The target, an OB-fold protein from Terrisporobacter: MFIVLIFISDIFSLSKNVKIEIDVDKLLDAYKKSEYWSDKKYEGKYIKLKAIIWHIDLDEKNNTLSIKLKGNDTYKLEATAYDITPRCIEYIENMYEGKDITIYGNFDREENKFIIYMRYFK

The starting design, a 69-residue minibinder: SSLPSEEEIEREEEELMAQSARILREDPSLEPRLARLVAKAGRNPAAIAFAMQSFIYRVKLERRQAAQQ

Here is the predicted structure of the unmutated complex.
């Protein structure tokens, strides 16, 4: 049994180890009701988020994908993936504004901005 | 080009795991080399898959070149 393969298997299983699933409008509703309790539930957690694409920014020089997600008047949402591969770039070719997207990543909040550090998306 | 489905991605991941496992069983001394590539890829599954593809490709190339000698 090789330790590196165990690590890789754990990474490939990220979508199977999600503890919190939420769509963007329910996330926004939760924060409208209480930022304190929502931070306790979501901040720093690995989540599965269903959202709507608002804008896609692909920085090919730095292999960074940034997706602005549809938010509301108070909160902006952005998901970012660093060190993306050419295969991932081809995958995003079919993304467009208004399309549903499922993002797996670690959630963070800075004031009125939600940031998801994407580990997997589809 | 069309996007790969979730099923296609999972199948590709399984194939990469199988090929990497086979290579390491045949030559365990290659594990540190795969580990270094994986460490550089970080925790992004797509980056990990690319690192594994690169590892498999390089090993197969080296074996093919050695067989020609």
């Amino acid at each position: 049994m090789f330790i590196v393969l165990i690590f890789i298997s754990d990474i490939f299983s990220l979508s199977k180890n999600v503890k919190i699933e939420i769509d963007v409008d329910k996330l926004l509703d939760a924060y409208k009701k209480s930022e304190y309790w929502s931070d306790k539930k979501y901040e720093g957690k690995y989540i599965k988020l269903k959202a709507i694409i608002w804008h896609i920014d692909l920085d090919e020089k730095n292999n960074t994908l940034s997706i602005k997600l549809k938010g509301n008047d108070t909160y902006k949402l952005e998901a970012t993936a660093y060190d993306i591969t050419p295969r991932c770039i081809e995958y995003i070719e079919n993304m467009y504004e208004g399309k549903d997207i499922t993002i797996y990543g670690n959630f963070d909040r800075e004031e009125n901005k939600f940031i998801i550090y994407m580990r997997y998306f589809k | 080009s069309s996007l790969p489905s979730e099923e296609e991605i999972e199948r590709e991941e399984e194939e990469l795991m199988a090929q990497s496992a086979r290579i390491l069983r045949e030559d365990p001394s290659l594990e540190p080399r795969l580990a270094r590539l994986v460490a550089k890829a970080g925790r992004n599954p797509a980056a990990i898959a690319f690192a594994m593809q690169s590892f498999i490709y390089r090993v197969k190339l080296e074996r093919r070149q050695a067989a020609q000698q």

At the outset, the binder's three helices gather around a greasy stretch near the target's N-terminus, made of Phe2, Val4, Leu5, Phe7, Ile8, Ile11 and Phe12. The binder also reaches the target's Arg87, Tyr91, Arg119 and Tyr120. Every structure and every effect on binding here is computed, not measured. Each variant carries swaps in the binder and is compared with the baseline, the best design up to that point.

Q: Is the Asn44 to His variant predicted to be better, worse or a tie?

A: Much better, and it becomes the baseline. Asn44, in the loop before helix 3, only grazes the target's Ile11 and Arg119, whereas histidine rests against the target's Asn106 and Tyr117. The binder also repositions, bringing its Pro4 to the target's Tyr104 and Tyr120, and its Glu12 to that same Tyr120. A flat, polar ring plausibly suits the amide and aromatic neighbors, though the gain may owe as much to the new placement.

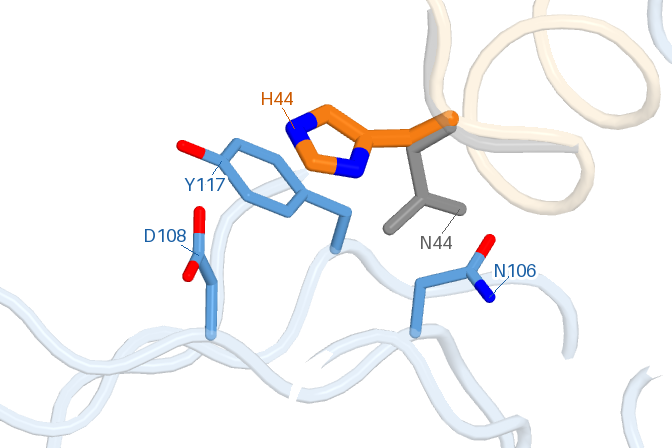
Asn44 to His near the target's Asn106, Asp108 and Tyr117, with the old binder laid onto the new pose, the old side chain gray, the new one orange and target residues blue. Dashes in these pictures mark polar contacts in a single prediction; the text follows the consensus of the predictions, so the two can differ.

Q: Would Leu24 to Phe, Pro45 to Asn and Gln53 to Lys make the binder better?

A: Probably not; it looks far worse, and the baseline stays. In the baseline, Leu24 touches the target's Phe2 and Leu5, Pro45 sits on its Ile11, Phe12 and Ser15, and Gln53 hydrogen-bonds to its Arg119. The variant has no reliable placement to inspect. Losing a nonpolar proline or putting lysine beside arginine could each hurt.

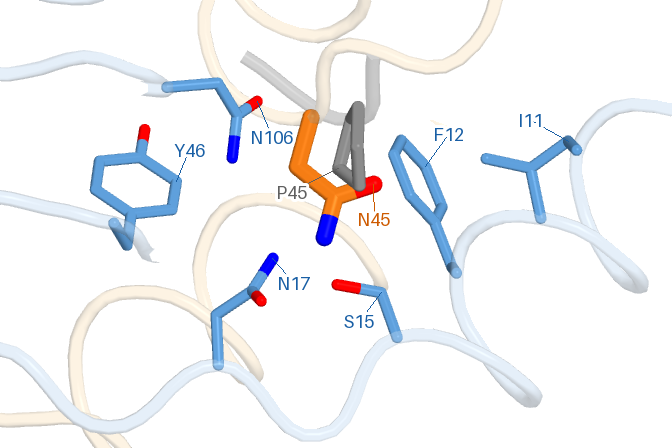
Pro45 to Asn, with the variant laid onto the earlier pose, near the target's Ile11, Phe12 and Ser15.

Q: Suppose we introduce Glu6 to Asp and Ala46 to Glu. What happens to binding?

A: Predicted binding drops sharply. In helix 1, the shorter Asp6 loses glutamate's contact with the target's Val18 and its hydrogen bond to the target's Lys19 backbone. At the start of helix 3, Glu46 still meets the target's Gly105, Asn106 and Arg119, but loses alanine's contact with the target's Tyr46 and its backbone hydrogen bond to Asn106. That spot may be too snug for glutamate, though either swap could be responsible.

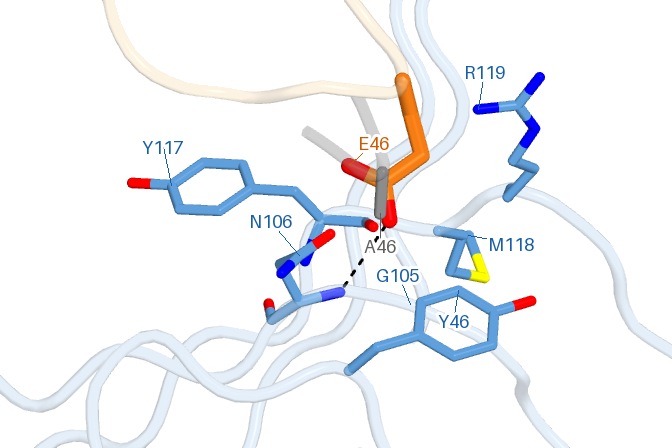
Ala46 to Glu among the target's Tyr46, Gly105, Asn106 and Arg119.

Q: What is your verdict on Glu13 to Tyr with Arg43 to Leu: a help, a hindrance or neither?

A: A major hindrance, by the prediction. Glu13 in helix 1 had leaned on the target's Phe12, and Arg43 in the loop on the target's Ile11. Greasier side chains sound suitable for such partners, yet no dependable arrangement emerges, so contacts cannot tell us why.

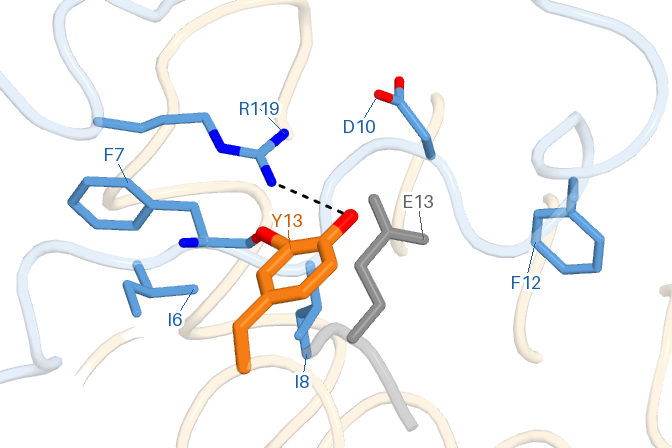
Glu13 to Tyr with the target's Phe7, Ile8 and Phe12.

Q: How does predicted affinity change with Glu31 to Phe?

A: It falls. Glu31, in helix 2, lies against the target's Phe2 and Val4 and hydrogen-bonds to the backbone of its Ile3 and Val4. Phenylalanine keeps only the Val4 contact, and the binder's Ala35 slips off that valine. A carboxylate can accept hydrogen bonds from the exposed backbone at the start of a helix, a job the ring cannot do, which likely explains the loss.

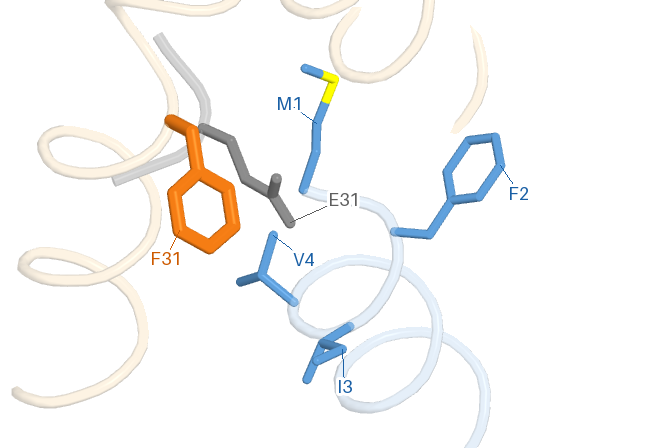
Glu31 to Phe beside the target's Phe2, Ile3 and Val4.

Q: Do Pro4 to Leu, Ala49 to Thr and Ser54 to Tyr give the target a stronger partner than the baseline?

A: No, a much weaker one is predicted, and the binder sits differently. Near the N-terminus, Leu4 abandons proline's place on the target's Tyr104 and Tyr120. In helix 3, Thr49 touches the target's Phe12 instead of its Arg119, and Tyr54 finds no lasting partner where serine had hydrogen-bonded to the target's Asp83 backbone. Proline's fit against aromatic rings may matter, but the swaps cannot be separated.

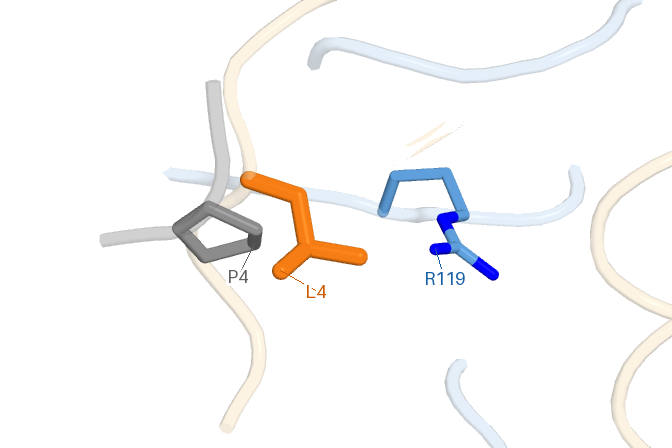
Pro4 to Leu near the target's Arg119, with the old binder laid onto the new pose.

Q: Better, worse or a tie: how would you tag Tyr57 to His?

A: Worse, in the calculation. Tyr57, far along helix 3, covers the target's Thr85 and Arg87, while histidine reaches only Thr85. A new salt bridge from the binder's Arg58 to the target's Asp83 does not make up the difference. Tyrosine's larger ring seems better suited to this loop.

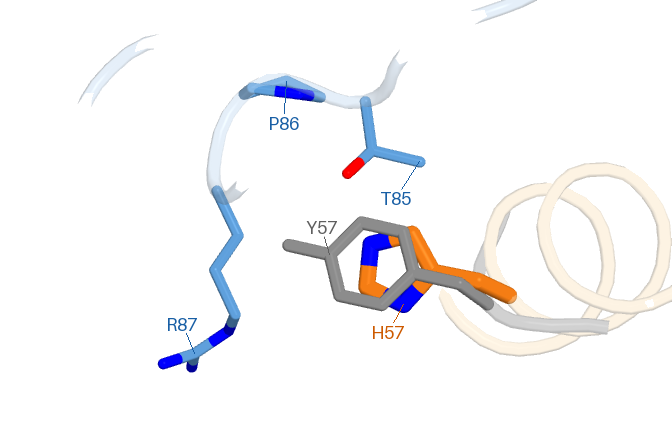
Tyr57 to His by the target's Thr85, Pro86 and Arg87.

Q: Would Ile9 to Val with Ala46 to Leu improve the binder?

A: Probably not; it looks much worse. In helix 1, the smaller Val9 loses isoleucine's contact with the target's Tyr46. Leu46 leaves alanine's berth by the target's Gly105 and Asn106 and lands on its Tyr91 and Tyr120 as the binder moves. Like the glutamate variant, this suggests little room at position 46, though neither swap is tested alone.

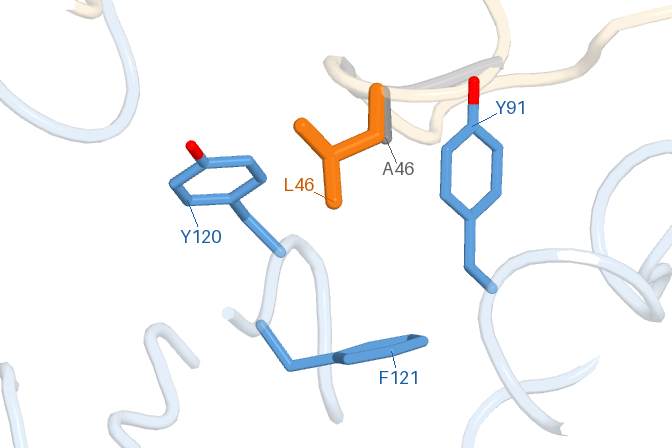
Ala46 to Leu near the target's Tyr91, Tyr120 and Phe121, with the old binder laid onto the new pose.

Q: Say we make Leu3 to Trp and Lys40 to Arg. What does binding do?

A: It is predicted to increase, and both swaps enter the baseline. Leu3 touched only the target's Tyr104; tryptophan spreads across its Lys48, Thr102, Ile103, Tyr104 and Tyr120. In helix 2, Arg40 keeps lysine's contact with the target's Tyr82, adding a hydrogen bond to its Thr64 and a salt bridge to its Asp83. A broad ring on a strand surface and a guanidinium beside an acid both make sense, so the credit stays with the pair.

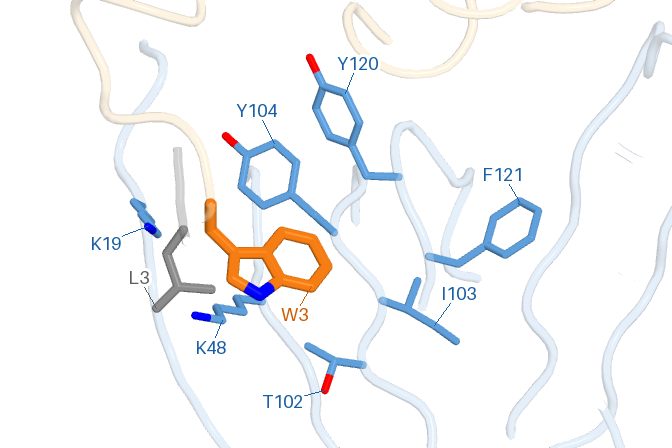
Leu3 to Trp with the target's Lys48, Thr102, Ile103, Tyr104 and Tyr120.

Q: Are Glu10 to Gln, Leu24 to Met and Ala49 to Val a help, a hindrance or neither?

A: A predicted help, and all three are carried forward. Position 10 in helix 1 hardly meets the target before or after. Met24, in the same helix, adds the target's Val4 to leucine's partners, Phe2 and Leu5. Val49 keeps alanine's contact with the target's Arg119 and gains its Phe12. Modest nonpolar additions may fill out the greasy face, though no swap is isolated.

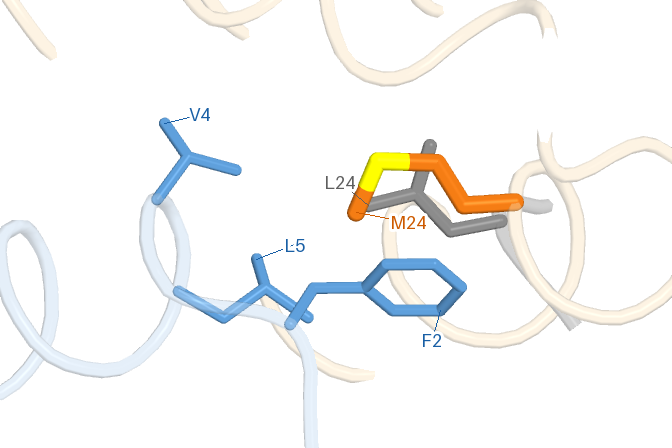
Leu24 to Met beside the target's Phe2, Val4 and Leu5.

Q: Describe the change in predicted affinity from Trp3 to Phe with His44 to Asn.

A: It declines. Phe3 keeps much of tryptophan's footprint and touches the target's Ile103, but loses its Phe121 and Lys122. Asn44 meets the target's Asn106 and Tyr117 just as histidine does, so reaching those residues cannot be histidine's whole advantage. Both smaller side chains may simply cover less surface.

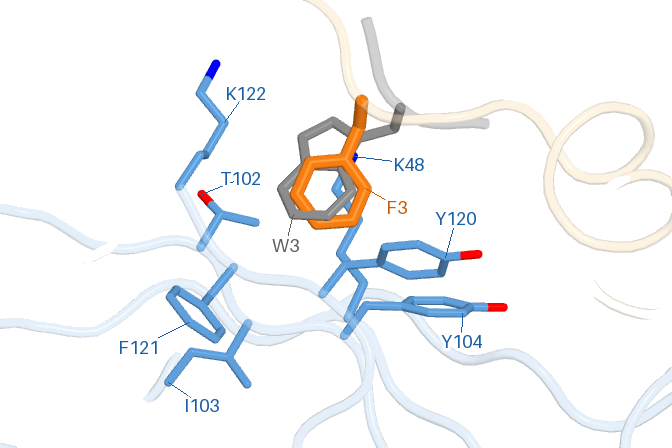
Trp3 to Phe with the target's Tyr104, Tyr120, Phe121 and Lys122.

Q: Does the target get a stronger partner from Glu13 to Arg?

A: No, a far weaker one, as modelled. Arginine keeps glutamate's contact with the target's Phe12 and adds a hydrogen bond to its Ser15, while the binder's Ala46 loses the target's Tyr117. These small changes hardly explain so large a drop. Reversing the charge near the target's Arg119 is one possible cause.

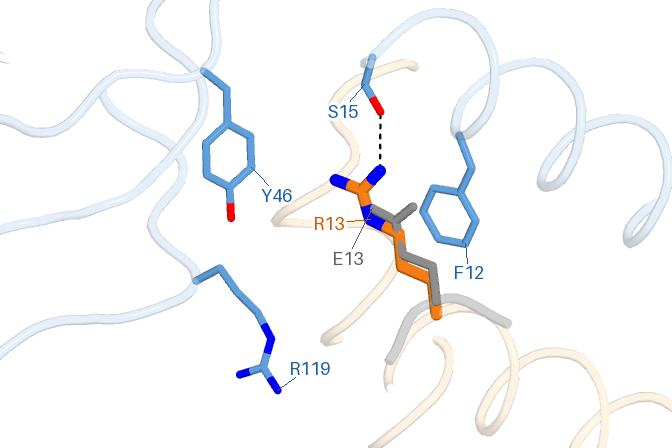
Glu13 to Arg near the target's Phe12, Ser15 and Arg119.

Q: Which tag fits Ser54 to Trp: better, worse or tie?

A: A predicted tie, so the baseline keeps serine. Serine touches the target's Asp83, and tryptophan extends that to its Asn63, Ile84 and Thr85. This largely polar rim perhaps offers a big ring little reward. More contact need not mean a better design.

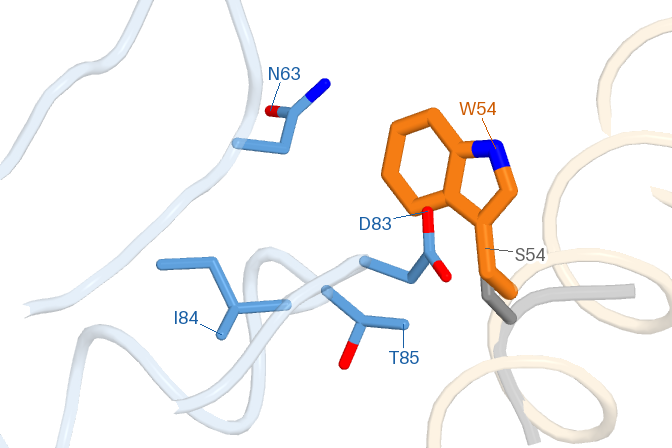
Ser54 to Trp by the target's Asn63, Asp83, Ile84 and Thr85.

Q: Would Glu13 to Trp with Leu37 to Arg make a better binder?

A: Probably not; it looks far worse. Trp13 adds the target's Ile8 to the Phe12 contact, and Arg37 in helix 2 forms a salt bridge with the target's Asp83, which leucine only brushed. But the binder's Trp3 moves off the target's Thr102, Tyr120 and Lys122 toward its Lys19, Tyr46 and Ile47. That displacement, or losing the acid at 13, may outweigh the local gains.

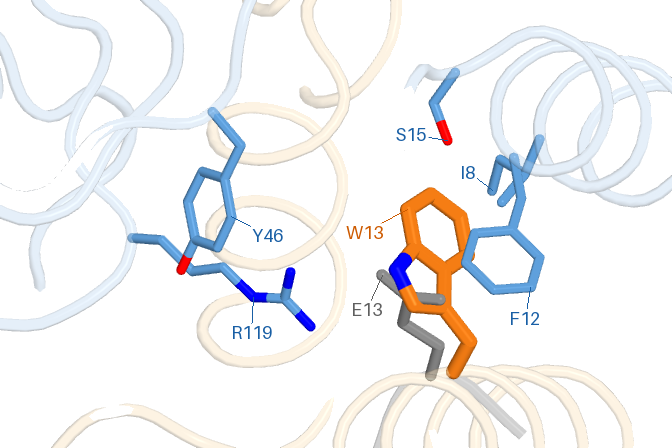
Glu13 to Trp near the target's Ile8, Phe12 and Arg119.

Q: If we introduce Leu37 to Phe and Gly42 to Ala, what happens to binding?

A: Predicted binding decreases steeply. Phe37 presses on the target's Asp83, which leucine scarcely reached. Ala42 touches the target's Tyr117, where glycine only skimmed its Phe7, and the binder's Pro45 loses the target's Asn106. The contacts explain little; the loop may need glycine's flexibility, or the ring may sit poorly against an acid.

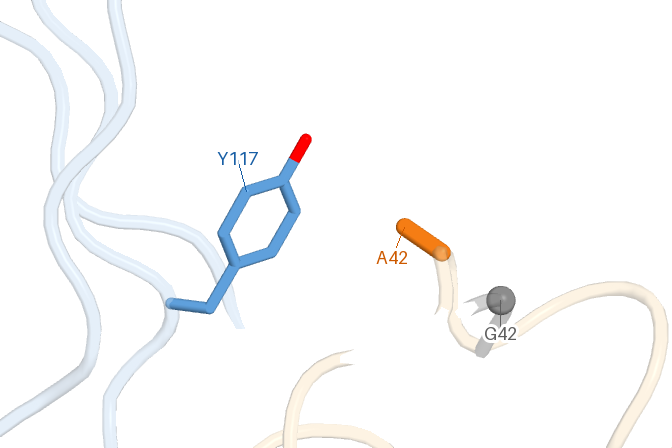
Gly42 to Ala beside the target's Tyr117.

Q: Your verdict on Ser20 to Glu: help, hindrance or neither?

A: A hindrance, the prediction says. Both side chains, in helix 1, make only glancing contact with the target's Leu5, so the contacts give no explanation. A charge next to the greasy face may be unwelcome.

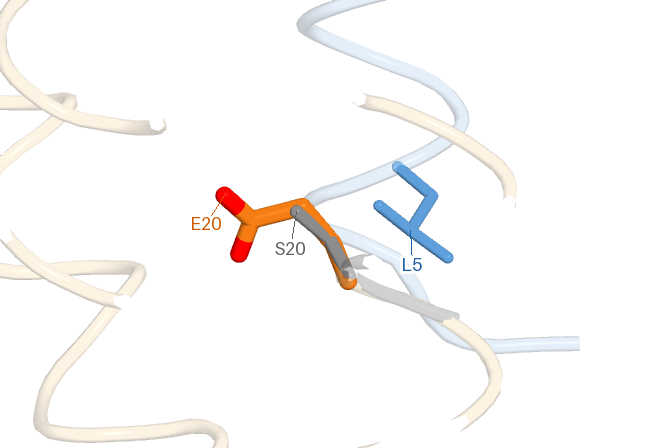
Ser20 to Glu near the target's Leu5.

Q: What becomes of predicted affinity with Gln10 to Pro, Ala35 to Ile and Phe50 to Leu?

A: It plunges, and no trustworthy complex emerges. Gln10 had been marginal to the interface, but Ala35 in helix 2 lay on the target's Val4, and Phe50 in helix 3 on its Ala81, Ile84 and Arg119. Proline could disrupt helix 1, isoleucine could crowd the valine, and leucine could underfill the ring's place.

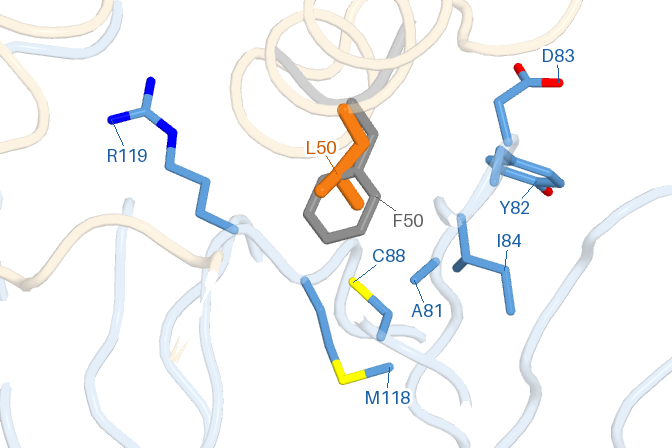
Phe50 to Leu among the target's Ala81, Ile84 and Arg119.

Q: Would the target find a stronger partner in Ala21 to Ser with Phe50 to Pro?

A: No, a much weaker one is expected, with no credible placement. Ala21 in helix 1 only edged up to the target's Phe2 and Leu5. Pro50 removes the ring from the target's Ala81, Ile84 and Arg119 and probably strains helix 3. Both variants lacking Phe50 fare badly, though each carries other changes.

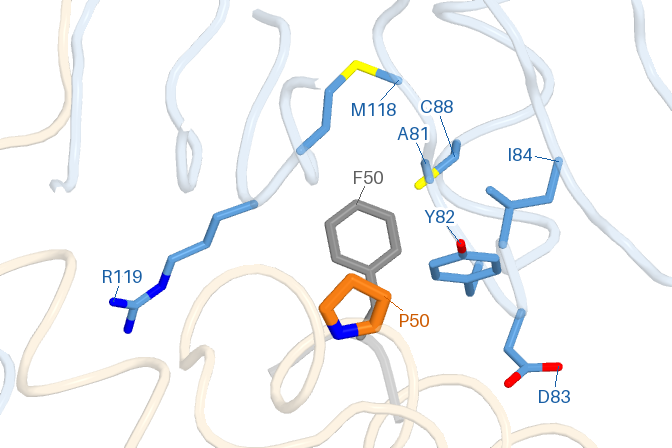
Phe50 to Pro among the target's Ala81, Ile84 and Arg119.

Q: How would you tag Trp3 to Ala with Glu13 to Trp: better, worse or tie?

A: Far worse, as computed. Of tryptophan's wide footprint, Ala3 keeps only the target's Tyr104. Trp13 again adds the target's Ile8 to Phe12, while the binder's Pro45 loses the target's Phe12 and Tyr46. Both stripping the ring from 3 and removing the acid from 13 plausibly contribute.

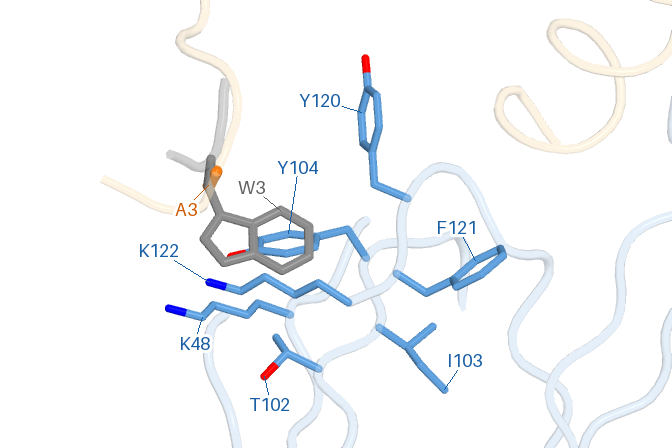
Trp3 to Ala with the target's Lys48, Thr102, Tyr104 and Tyr120.

The best design overall carries Leu3 to Trp, Glu10 to Gln, Leu24 to Met, Lys40 to Arg, Asn44 to His and Ala49 to Val, and is predicted to be far better than the start: SSWPSEEEIQREEEELMAQSARIMREDPSLEPRLARLVARAGRHPAAIVFAMQSFIYRVKLERRQAAQQ

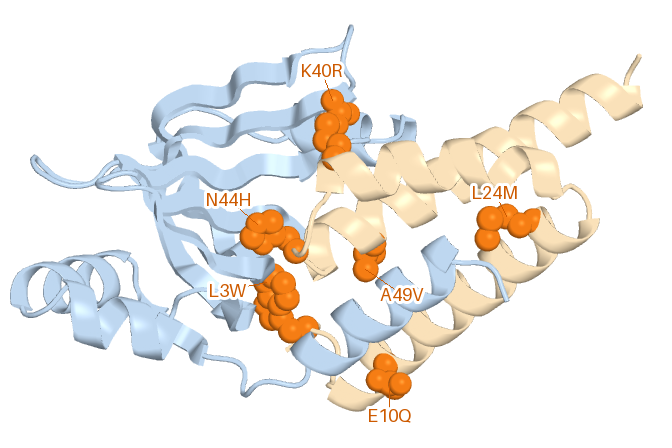
The whole final complex, with the target pale blue, the binder pale orange and side chains that differ from the start as orange spheres.

What does this target want? The predictions favor nonpolar cover for its N-terminal helix, supplied by the binder's Met17, Met24, Leu34, Ala35, Val38, Pro45, Ile48, Val49 and Met52, with Glu31 hydrogen-bonding to the exposed backbone. They favor rings on the neighboring surface: Trp3 over the target's Tyr104 and Tyr120, His44 at its Asn106 and Tyr117, Phe50 at its Ala81 and Ile84, and Tyr57 at its Thr85 and Pro86. Opposite charges complete the modelled interface, the binder's Glu12 pairing with the target's Arg119 and the binder's Arg40 with the target's Asp83.

Single swaps support keeping Glu13, Ser20, Glu31, His44 and Tyr57 in the binder, and show no predicted gain from tryptophan at 54. More tentatively, since these changes come in combinations, the predictions argue against enlarging the binder's Ala46, shrinking Trp3, replacing Pro4, Leu37, Gly42, Pro45 or Phe50, or putting proline inside a helix.